Editing a nanobody against tomato ribonuclease LX

The target is intracellular ribonuclease LX (RNALX) from tomato, Solanum lycopersicum. Its site spans helices, strands and loops, mixing aromatic and charged side chains. All structures and binding outcomes here are computed predictions, not measurements.

Target sequence: SQDFDFFYFVQQWPASYCDTRRSCCYPTTGKPDEDFSIHGLWPNYKDGKWPQNCDRESSLDESEFSDLISTMEKNWPSLACPSSDGLKFWSHEWLKHGTCSALNQHAYFQTALDFKTKSNLLQNLNNAGIKPRNGDYYGVESIKKAIEKGVGHTPFIECNVDSQGNHQLYQVYLCVDSSASKFIDCPIFPHGGKCGSKIEFPSFSTNDDHDEF

Starting nanobody: DVQLVESGGGLVQPGGSLRLSCVASGFTFSSYAMGWVRQAPGKGLEWVSDISSGGSTGYADSVKGRFAISRDNAKNTLYLQMNRLKPEDTAVYYCAKEYYSSGWYYPDAFDIAGQGTQVTVSS

Co-folded model of the target and the binder:
């Protein structure tokens, strides 16, 4: 295995994935909850470089993590088209990133699930009055401070652009130590992903999405 | 199946130029952001440059002003013009396709699928 310095732990906001011009497809288990979902847990180097695909022979083996599948369907859904059950997405994350983590498949997925629970992003935002709602805008620094208050470490906020050109909260990056035991200050932040000073935090509700006519 | 075929690498002296090409198939090329990543011997992968479906470009600080990314949607081809090459540019260069519709972040914003093309800058 390769040595690495830390993990990025990355969660995404499903509404922001789905309201771009590309749209999305819900998993076969149905529309995800209005909550952050796991994107991945990614070994990284402090110099901004990263490893990947550290064991091309290590195919996803469902029997290794079968007890986690229901929880992963809820917390780690795929929004890629066409609709599917998540196994392709989890296989991608395992082969690309998990094989470089020094964790076995069960530990890798369990660890990410545990960090989602520990980060408690939606509640930390709500405690600061930051709630998903179409048409409302929040300061990016206020979002960072709300998460930092709850987690103890400054996050990186990635934005994307909806079909109308508005910048919105898309992904939240937190850093985890190389032993996968705790959140740490990020040794380096990713670059790119322009947010501007104020961004939308869109609702993931059908009621909000169809009022624009 | 997504296929990305890189070409145009080679041996060049410092200060020289190369143009890399990547021919894509198996997806609607014009709908996706594309990029270049590189890997020097014994090192991790490094983002080099990307270009949105609409043509907006980004560059790593180490290559800004020397490299130029472009795309030809009619030919399903991505390009990287590399000028004023330095020994530290020595690497295998990979063409990468947007994995999720997102911003310009690595490591998981883009996936590689090809064998890459070797660029060696040496006197």
């Amino acid at each position: 295995s390769q040595d690495f310095d830390f993990f990025y732990f990355v969660q995404q906001w499903p509404a922001s994935y789905c309201d771009t011009r590309r749209s999305c497809c819900y998993p076969t288990t149905g529309k995800p909850d209005e909550d952050f979902s796991i994107h991945g847990l990614w070994p990284n180097y402090k110099d901004g470089k990263w490893p990947q695909n550290c064991d091309r022979e290590s195919s996803l083996d469902e029997s290794e993590f079968s007890d986690l599948i229901s929880t992963m369907e809820k917390n780690w859904p795929s929004l890629a088209c066409p609709s599917s059950d998540g196994l392709k997405f989890w296989s991608h994350e395992w082969l690309k990133h998990g094989t470089c983590s020094a964790l076995n498949q069960h530990a890798y997925f369990q660890t990410a699930l545990d960090f989602k629970t520990k980060s408690n992003l939606l509640q930390n935002l709500n405690n600061a009055g930051i709630k998903p709602r179409n048409g409302d805008y929040y300061g990016v620094e206020s979002i960072k401070k709300a998460i930092e208050k709850g987690v103890g470490h400054t996050p990186f906020i990635e934005c994307n652009v909806d079909s109308q050109g508005n910048h919105q909260l898309y992904q939240v990056y937190l850093c985890v130590d190389s032993s996968a035991s705790k959140f740490i200050d990020c040794p380096i932040f990713p670059h790119g992903g322009k947010c501007g000073s104020k961004i939308e935090f869109p609702s993931f509700s059908t009621n909000d999405d169809h009022d624009e006519f | 199946d997504v296929q990305l075929v890189e070409s145009g690498g080679g041996l060049v002296q410092p200060g020289g130029s190369l143009r890399l090409s990547c021919v894509a198939s198996g997806f609607t090329f014009s709908s996706y952001a594309m990029g270049w990543v590189r890997q020097a011997p014994g090192k991790g992968l490094e983002w080099v440059s990307d270009i949105s479906s609409g043509g907006s470009t980004g560059y790593a600080d180490s290559v800004k002003g020397r490299f130029a990314i472009s795309r030809d949607n009619a030919k399903n081809t991505l390009y990287l013009q590399m000028n004023r090459l330095k020994p530290e540019d020595t690497a295998v260069y990979y063409c990468a396709k947007e994995y999720y519709s997102s911003g310009w972040y690595y490591p998981d914003a883009f996936d590689i699928a090809g064998q890459g093309t070797q660029v060696t800058v040496s006197s």

Numbering is sequential along each chain, not an antibody scheme. Each round edits the running best binder, initially the starting nanobody.

Problem: What follows from G to Y at position 58 and Y to D at position 100?

Solution: Predicted affinity holds steady, and neither edit is kept. Binder position 58 makes no lasting contact either way. At 100, packing against target Y17 gives way to backbone hydrogen bonds with target Y17 and R22, possibly an even trade.

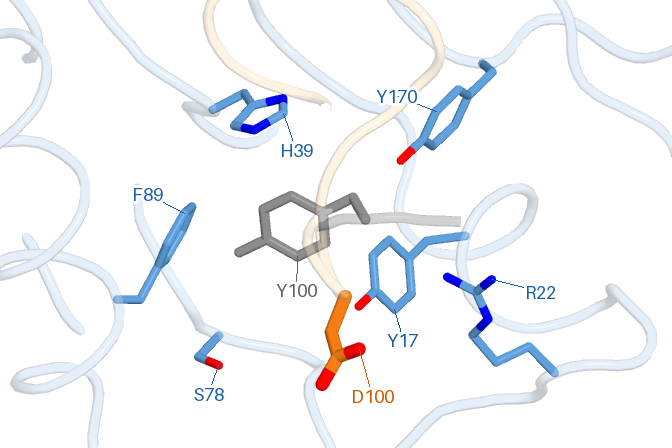
Y to D at position 100, old side chain gray and new orange, with target residues including Y17 and R22 in blue. Only one of the repeated predictions is pictured each time, with dashes for its possible hydrogen bonds; the text counts only contacts that most of the models share.

Problem: What about S to D at position 31, Y to D at 100 and I to Y at 112?

Solution: This is a poorer predicted binder. Binder D31 gains a backbone hydrogen bond to target R22, but D100 only grazes target Y17 and R22, and position 112 loses its faint contact with target Q52. No single edit can be blamed.

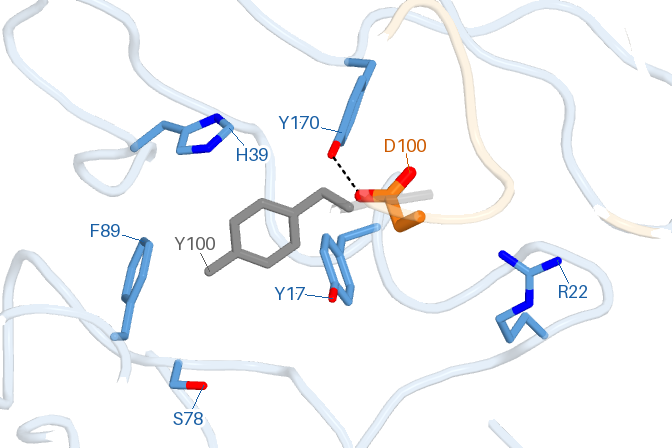
Y to D at position 100, with target Y17, R22 and F89.

Problem: How does Y to D at position 100 fare with S to D at 102?

Solution: Predicted affinity is essentially unchanged. Binder D102 takes over packing against target Y17 from position 100, perhaps compensating for the missing ring.

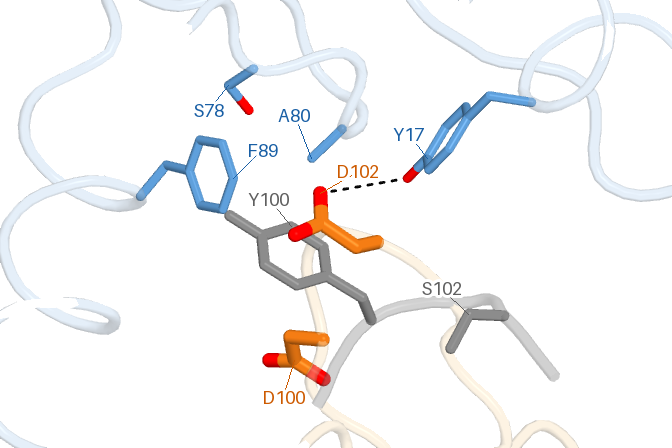
Y to D at position 100 and S to D at 102, with target Y17 and F89.

Problem: And Y to D at position 100 with A to G at 109?

Solution: The prediction stays level, so the starting nanobody remains the running best. Binder D100 merely brushes target Y17 and R22, as G109 does target K96. Binder S101 gains packing against target A80, while Y105 leaves target Y173.

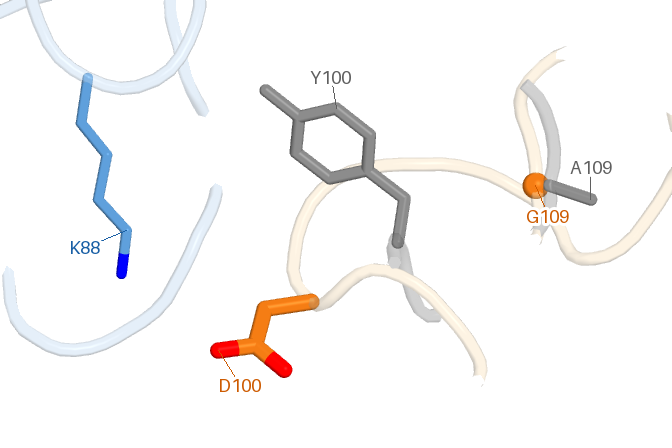
Y to D at position 100 and A to G at 109, with target K88.

Problem: What comes of K to E at position 64 and W to Y at 104?

Solution: Predicted affinity increases slightly, and both edits carry forward. Binder W104 only skimmed target H191 and G193; the smaller tyrosine rests against target E158, G192 and G193, with a backbone hydrogen bond to E158. Position 64 has no stable contact, though neither edit is tested alone.

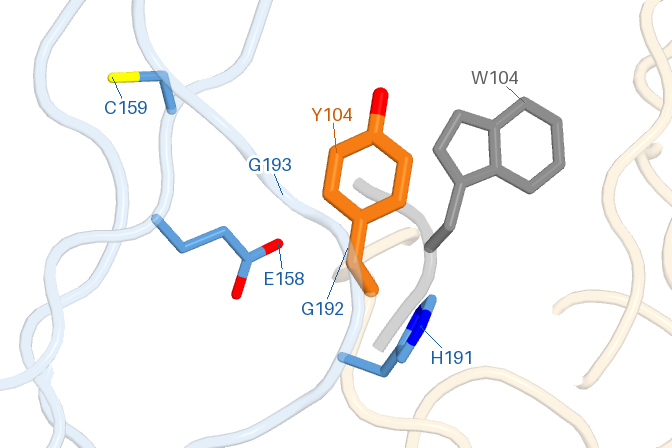
W to Y at position 104, with target E158, G192 and G193.

Problem: What does S to E at position 31 do?

Solution: Predicted affinity decreases. The serine's backbone hydrogen bond to target R22 fades to a light touch, despite glutamate's complementary charge. Binder Y105 also loses contacts with target Y8, W42 and N44, so the cost may be indirect.

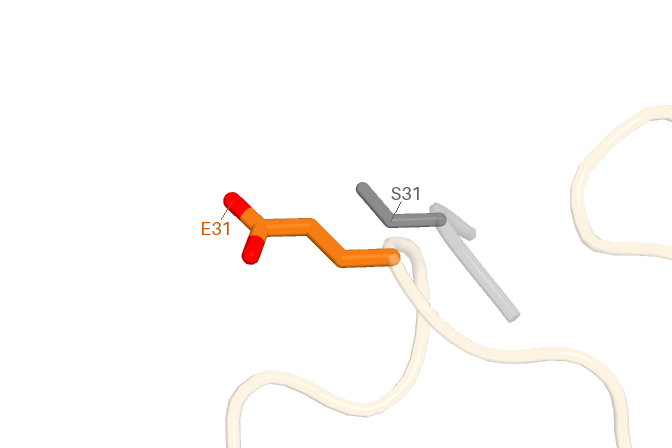
S to E at position 31, with no target residue near enough to draw.

Problem: How do D to Y at position 50 and Y to W at 105 compare with the running best?

Solution: They give a comparable predicted binder and are dropped. Binder position 50 stays out of steady contact. Binder Y105 lay against target Y8, W42, N44, Y173 and P190, hydrogen bonding to N44; in a shifted pose, tryptophan meets target W50 instead. New contacts from binder Y100 to target Q12 and H39 may offset the losses.

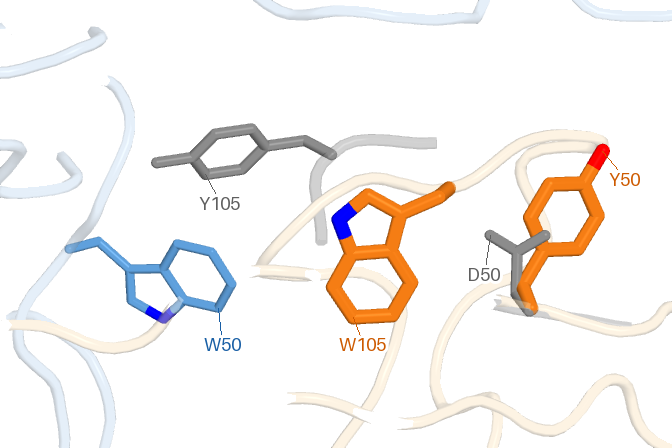
Y to W at position 105 and D to Y at 50, with target W50.

Problem: What if Y to W at position 105 accompanies S to D at 101?

Solution: Predicted affinity probably decreases. Binder position 101 swaps a backbone hydrogen bond to target Y170 for a salt bridge with target R22. Binder W105 settles among target F156, E158, Y173 and P190 through G192, possibly crowding binder Y104, which loses its packing against target G192 and G193.

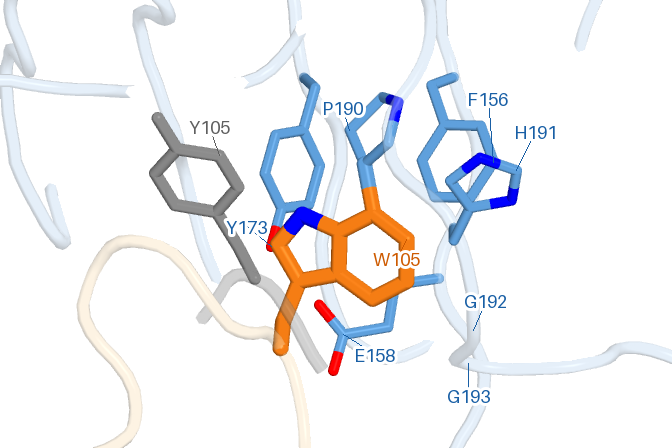
Y to W at position 105, with target F156, E158, Y173 and H191.

Problem: What happens with S to E at position 31, S to D at 101, Y to W at 105 and Y to T at 106?

Solution: This is a better predicted binder, and all four edits carry forward. Binder E31 keeps the backbone hydrogen bond to target R22, and D101 adds a salt bridge to that arginine. Binder W105 replaces Y106 against target W50, while T106 makes only glancing contacts. Shrinking position 106 may make room for tryptophan, but the gain belongs to the combination.

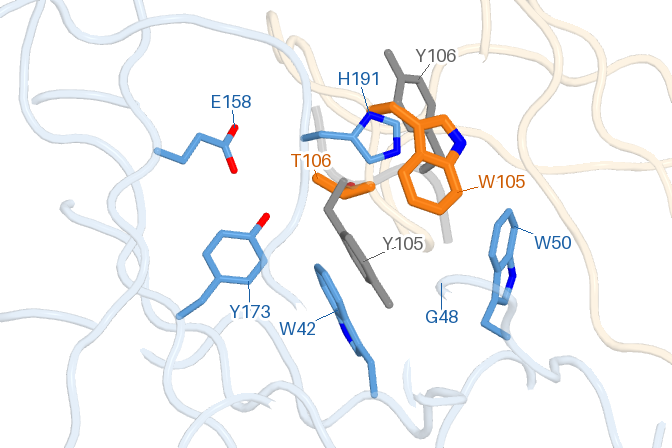
Y to W at position 105 and Y to T at 106, with target W42, W50 and Y173.

Problem: What is the effect of G to S at position 103?

Solution: Predicted affinity hardly moves, and glycine stays. It has no steady contact, and serine only just reaches target C159 and N160. Binder Y104 gains a hydrogen bond to target E158, but packing is lost elsewhere.

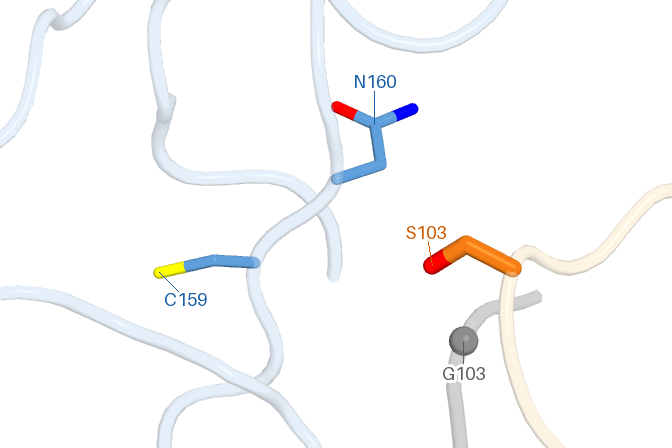
G to S at position 103, with target C159 and N160.

Problem: What about E to I at position 98 and D to Y at 101?

Solution: Predicted affinity decreases sharply. Both binder acids formed salt bridges with target R22, which neither replacement can do. Lost charge pairing is a plausible cause, but the new pose is too uncertain to interpret.

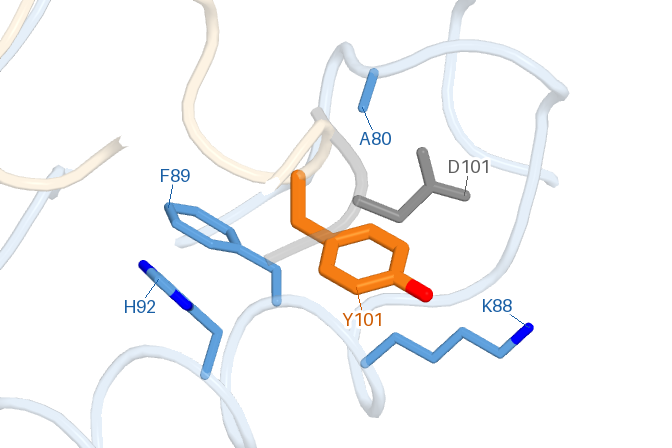
D to Y at position 101, with target A80, K88, F89 and H92.

Problem: How do D to G at position 101 and T to S at 106 fare?

Solution: The result is a similar predicted binder, and is not kept. Glycine gives up the salt bridge to target R22, though binder Y32 now leans against that arginine. Position 106 remains in loose contact with target W42, E158 and Y173.

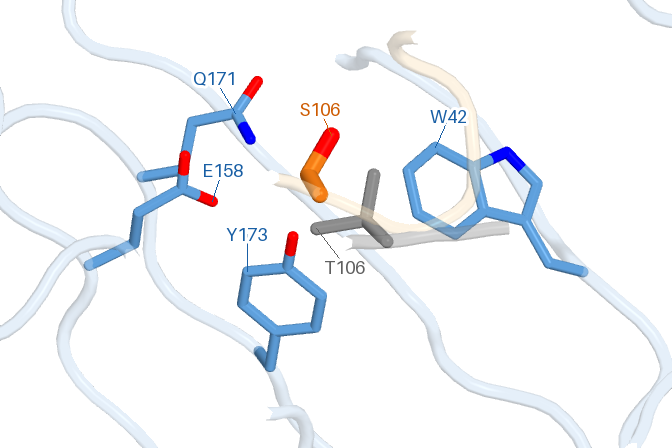
T to S at position 106, with target W42, E158, Q171 and Y173.

Problem: And T to S at position 106 alone?

Solution: A slightly better predicted binder results, becoming the running best. Serine drops threonine's methyl group, still brushing target W42 and Y173 but no longer E158. These faint contacts do not explain the gain.

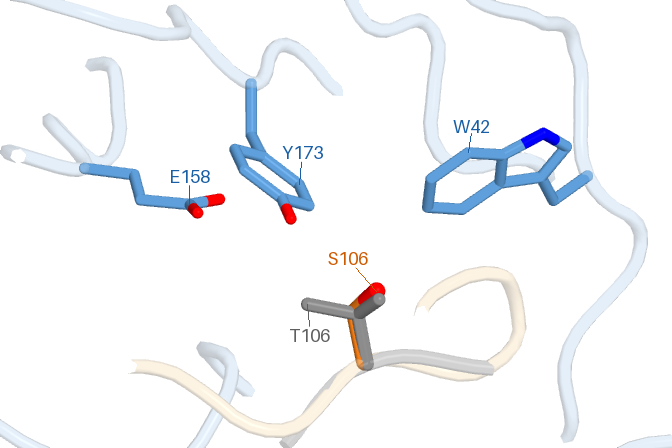
T to S at position 106, with target W42, E158 and Y173.

Problem: What does G to S at position 103 do in this running best?

Solution: Predicted affinity increases, and the edit is kept. Where glycine grazed target G193, serine makes a backbone hydrogen bond to target E158, bonds to the backbone of target C159 and rests against target N160. The earlier attempt differed only in having binder T106, suggesting that position 106 influences how the loop meets this strand.

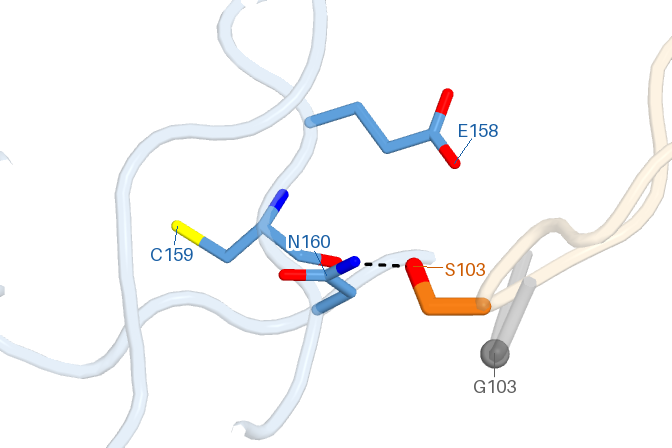
G to S at position 103, with target E158, C159 and N160.

Problem: What follows from D to Y at position 50, S to G at 103 and S to T at 106?

Solution: This is probably a poorer predicted binder. Binder Y50 finds no stable partner, and position 106 moves from target W42 to Y173. Glycine forfeits the hydrogen bonds to target E158 and C159, a likely contributor.

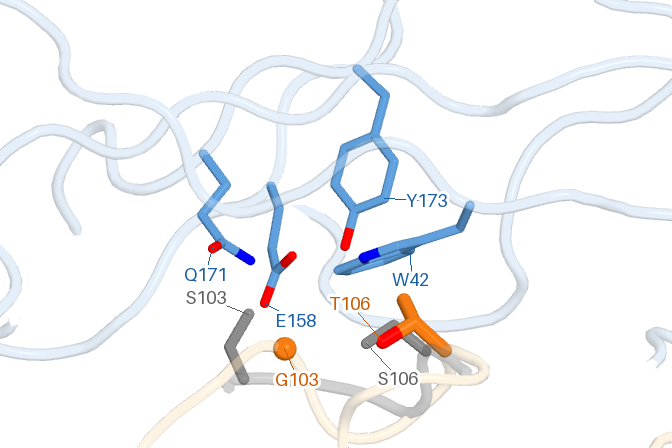
S to G at position 103 and S to T at 106, with target W42, E158 and Y173.

Problem: How does Y to D at position 104 fare?

Solution: Predicted affinity decreases. The ring covered target F156, E158, G192 and G193, whereas aspartate scarcely reaches target H191 through G193. Binder S102 and S103 also lose hydrogen bonds to target E158 and C159, respectively. Lost packing and an acid near target E158 may both matter.

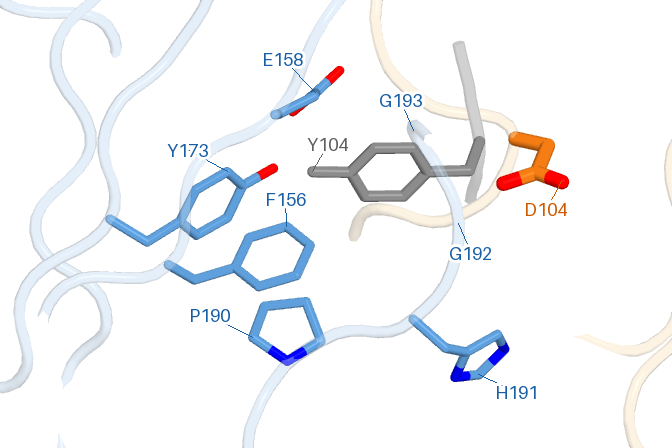
Y to D at position 104, with target F156, E158, G192 and G193.

Problem: What comes of Y to L at position 99, Y to L at 100 and D to E at 101?

Solution: They make a far poorer predicted binder. Position 99 loosens against target H92. Binder L100 retains target H39 but loses Q12, Y17 and F89, while binder E101 trades target Y170 for T20 and R22. Leucine lacks tyrosine's flat ring and hydroxyl, which may matter, but the edits are not separated.

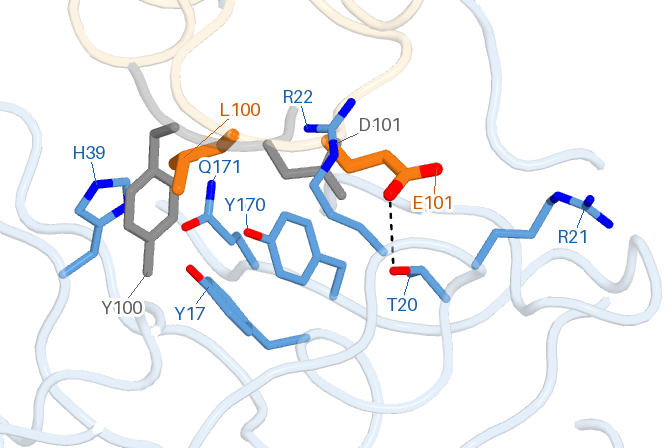
Y to L at position 100 and D to E at 101, with target Y17, T20, R22 and H39.

Problem: What about D to Y at position 50, D to G at 101 and S to T at 106?

Solution: Predicted affinity is much the same, and the running best stands. Binder Y50 has no lasting contact, G101 preserves the backbone hydrogen bond to target Y170, and T106 still meets target W42. A backbone bond needs no side chain, which may explain the tolerance for glycine.

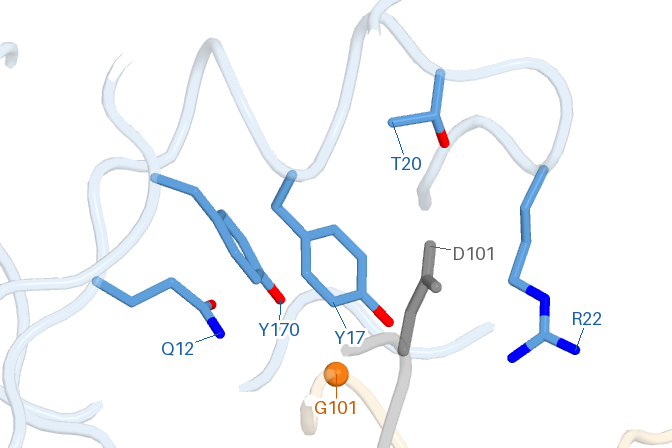
D to G at position 101, with target Y17, R22 and Y170.

The overall best is a far better predicted binder than the start, with a confidently modelled interface. Its edited residues are E31, E64, D101, S103, Y104, W105 and S106.

Final sequence: DVQLVESGGGLVQPGGSLRLSCVASGFTFSEYAMGWVRQAPGKGLEWVSDISSGGSTGYADSVEGRFAISRDNAKNTLYLQMNRLKPEDTAVYYCAKEYYDSSYWSPDAFDIAGQGTQVTVSS

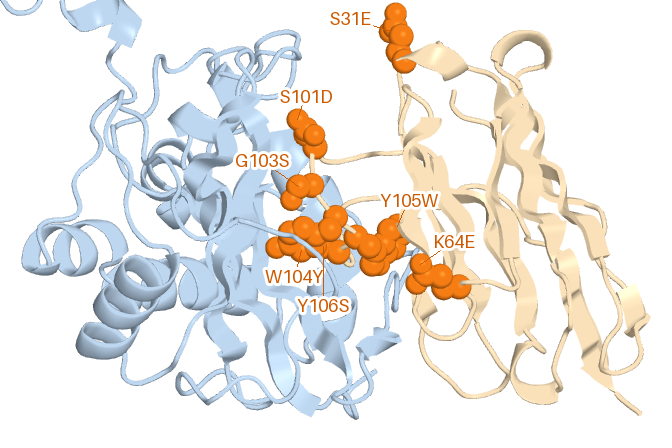
The final complex, target pale blue and binder pale orange, with side chains that differ from the start as orange spheres.

The predictions favor a binder whose long loop combines aromatic packing, small polar residues and well placed acids. Binder Y99 meets target H92, Y104 covers target F156, E158 and G192, and W105 joins V37, L45 and P107 around target W50. Binder Y100 reaches target Q12, Y17, H39 and F89, although aspartate was often tolerated there in the starting design. Serine is favored at binder position 103, bonding to the target strand, when 106 is also serine. Binder E98 pairs with target R22, and binder D108 and D111 with target K96, while position 101 tolerates glycine.

The predictions disfavor aspartate at binder position 104, removing the acids at 98 and 101 together, and leucines at 99 and 100 combined with glutamate at 101. They also favor judging loop edits in context, since the same side chain can fare differently beside different neighbours.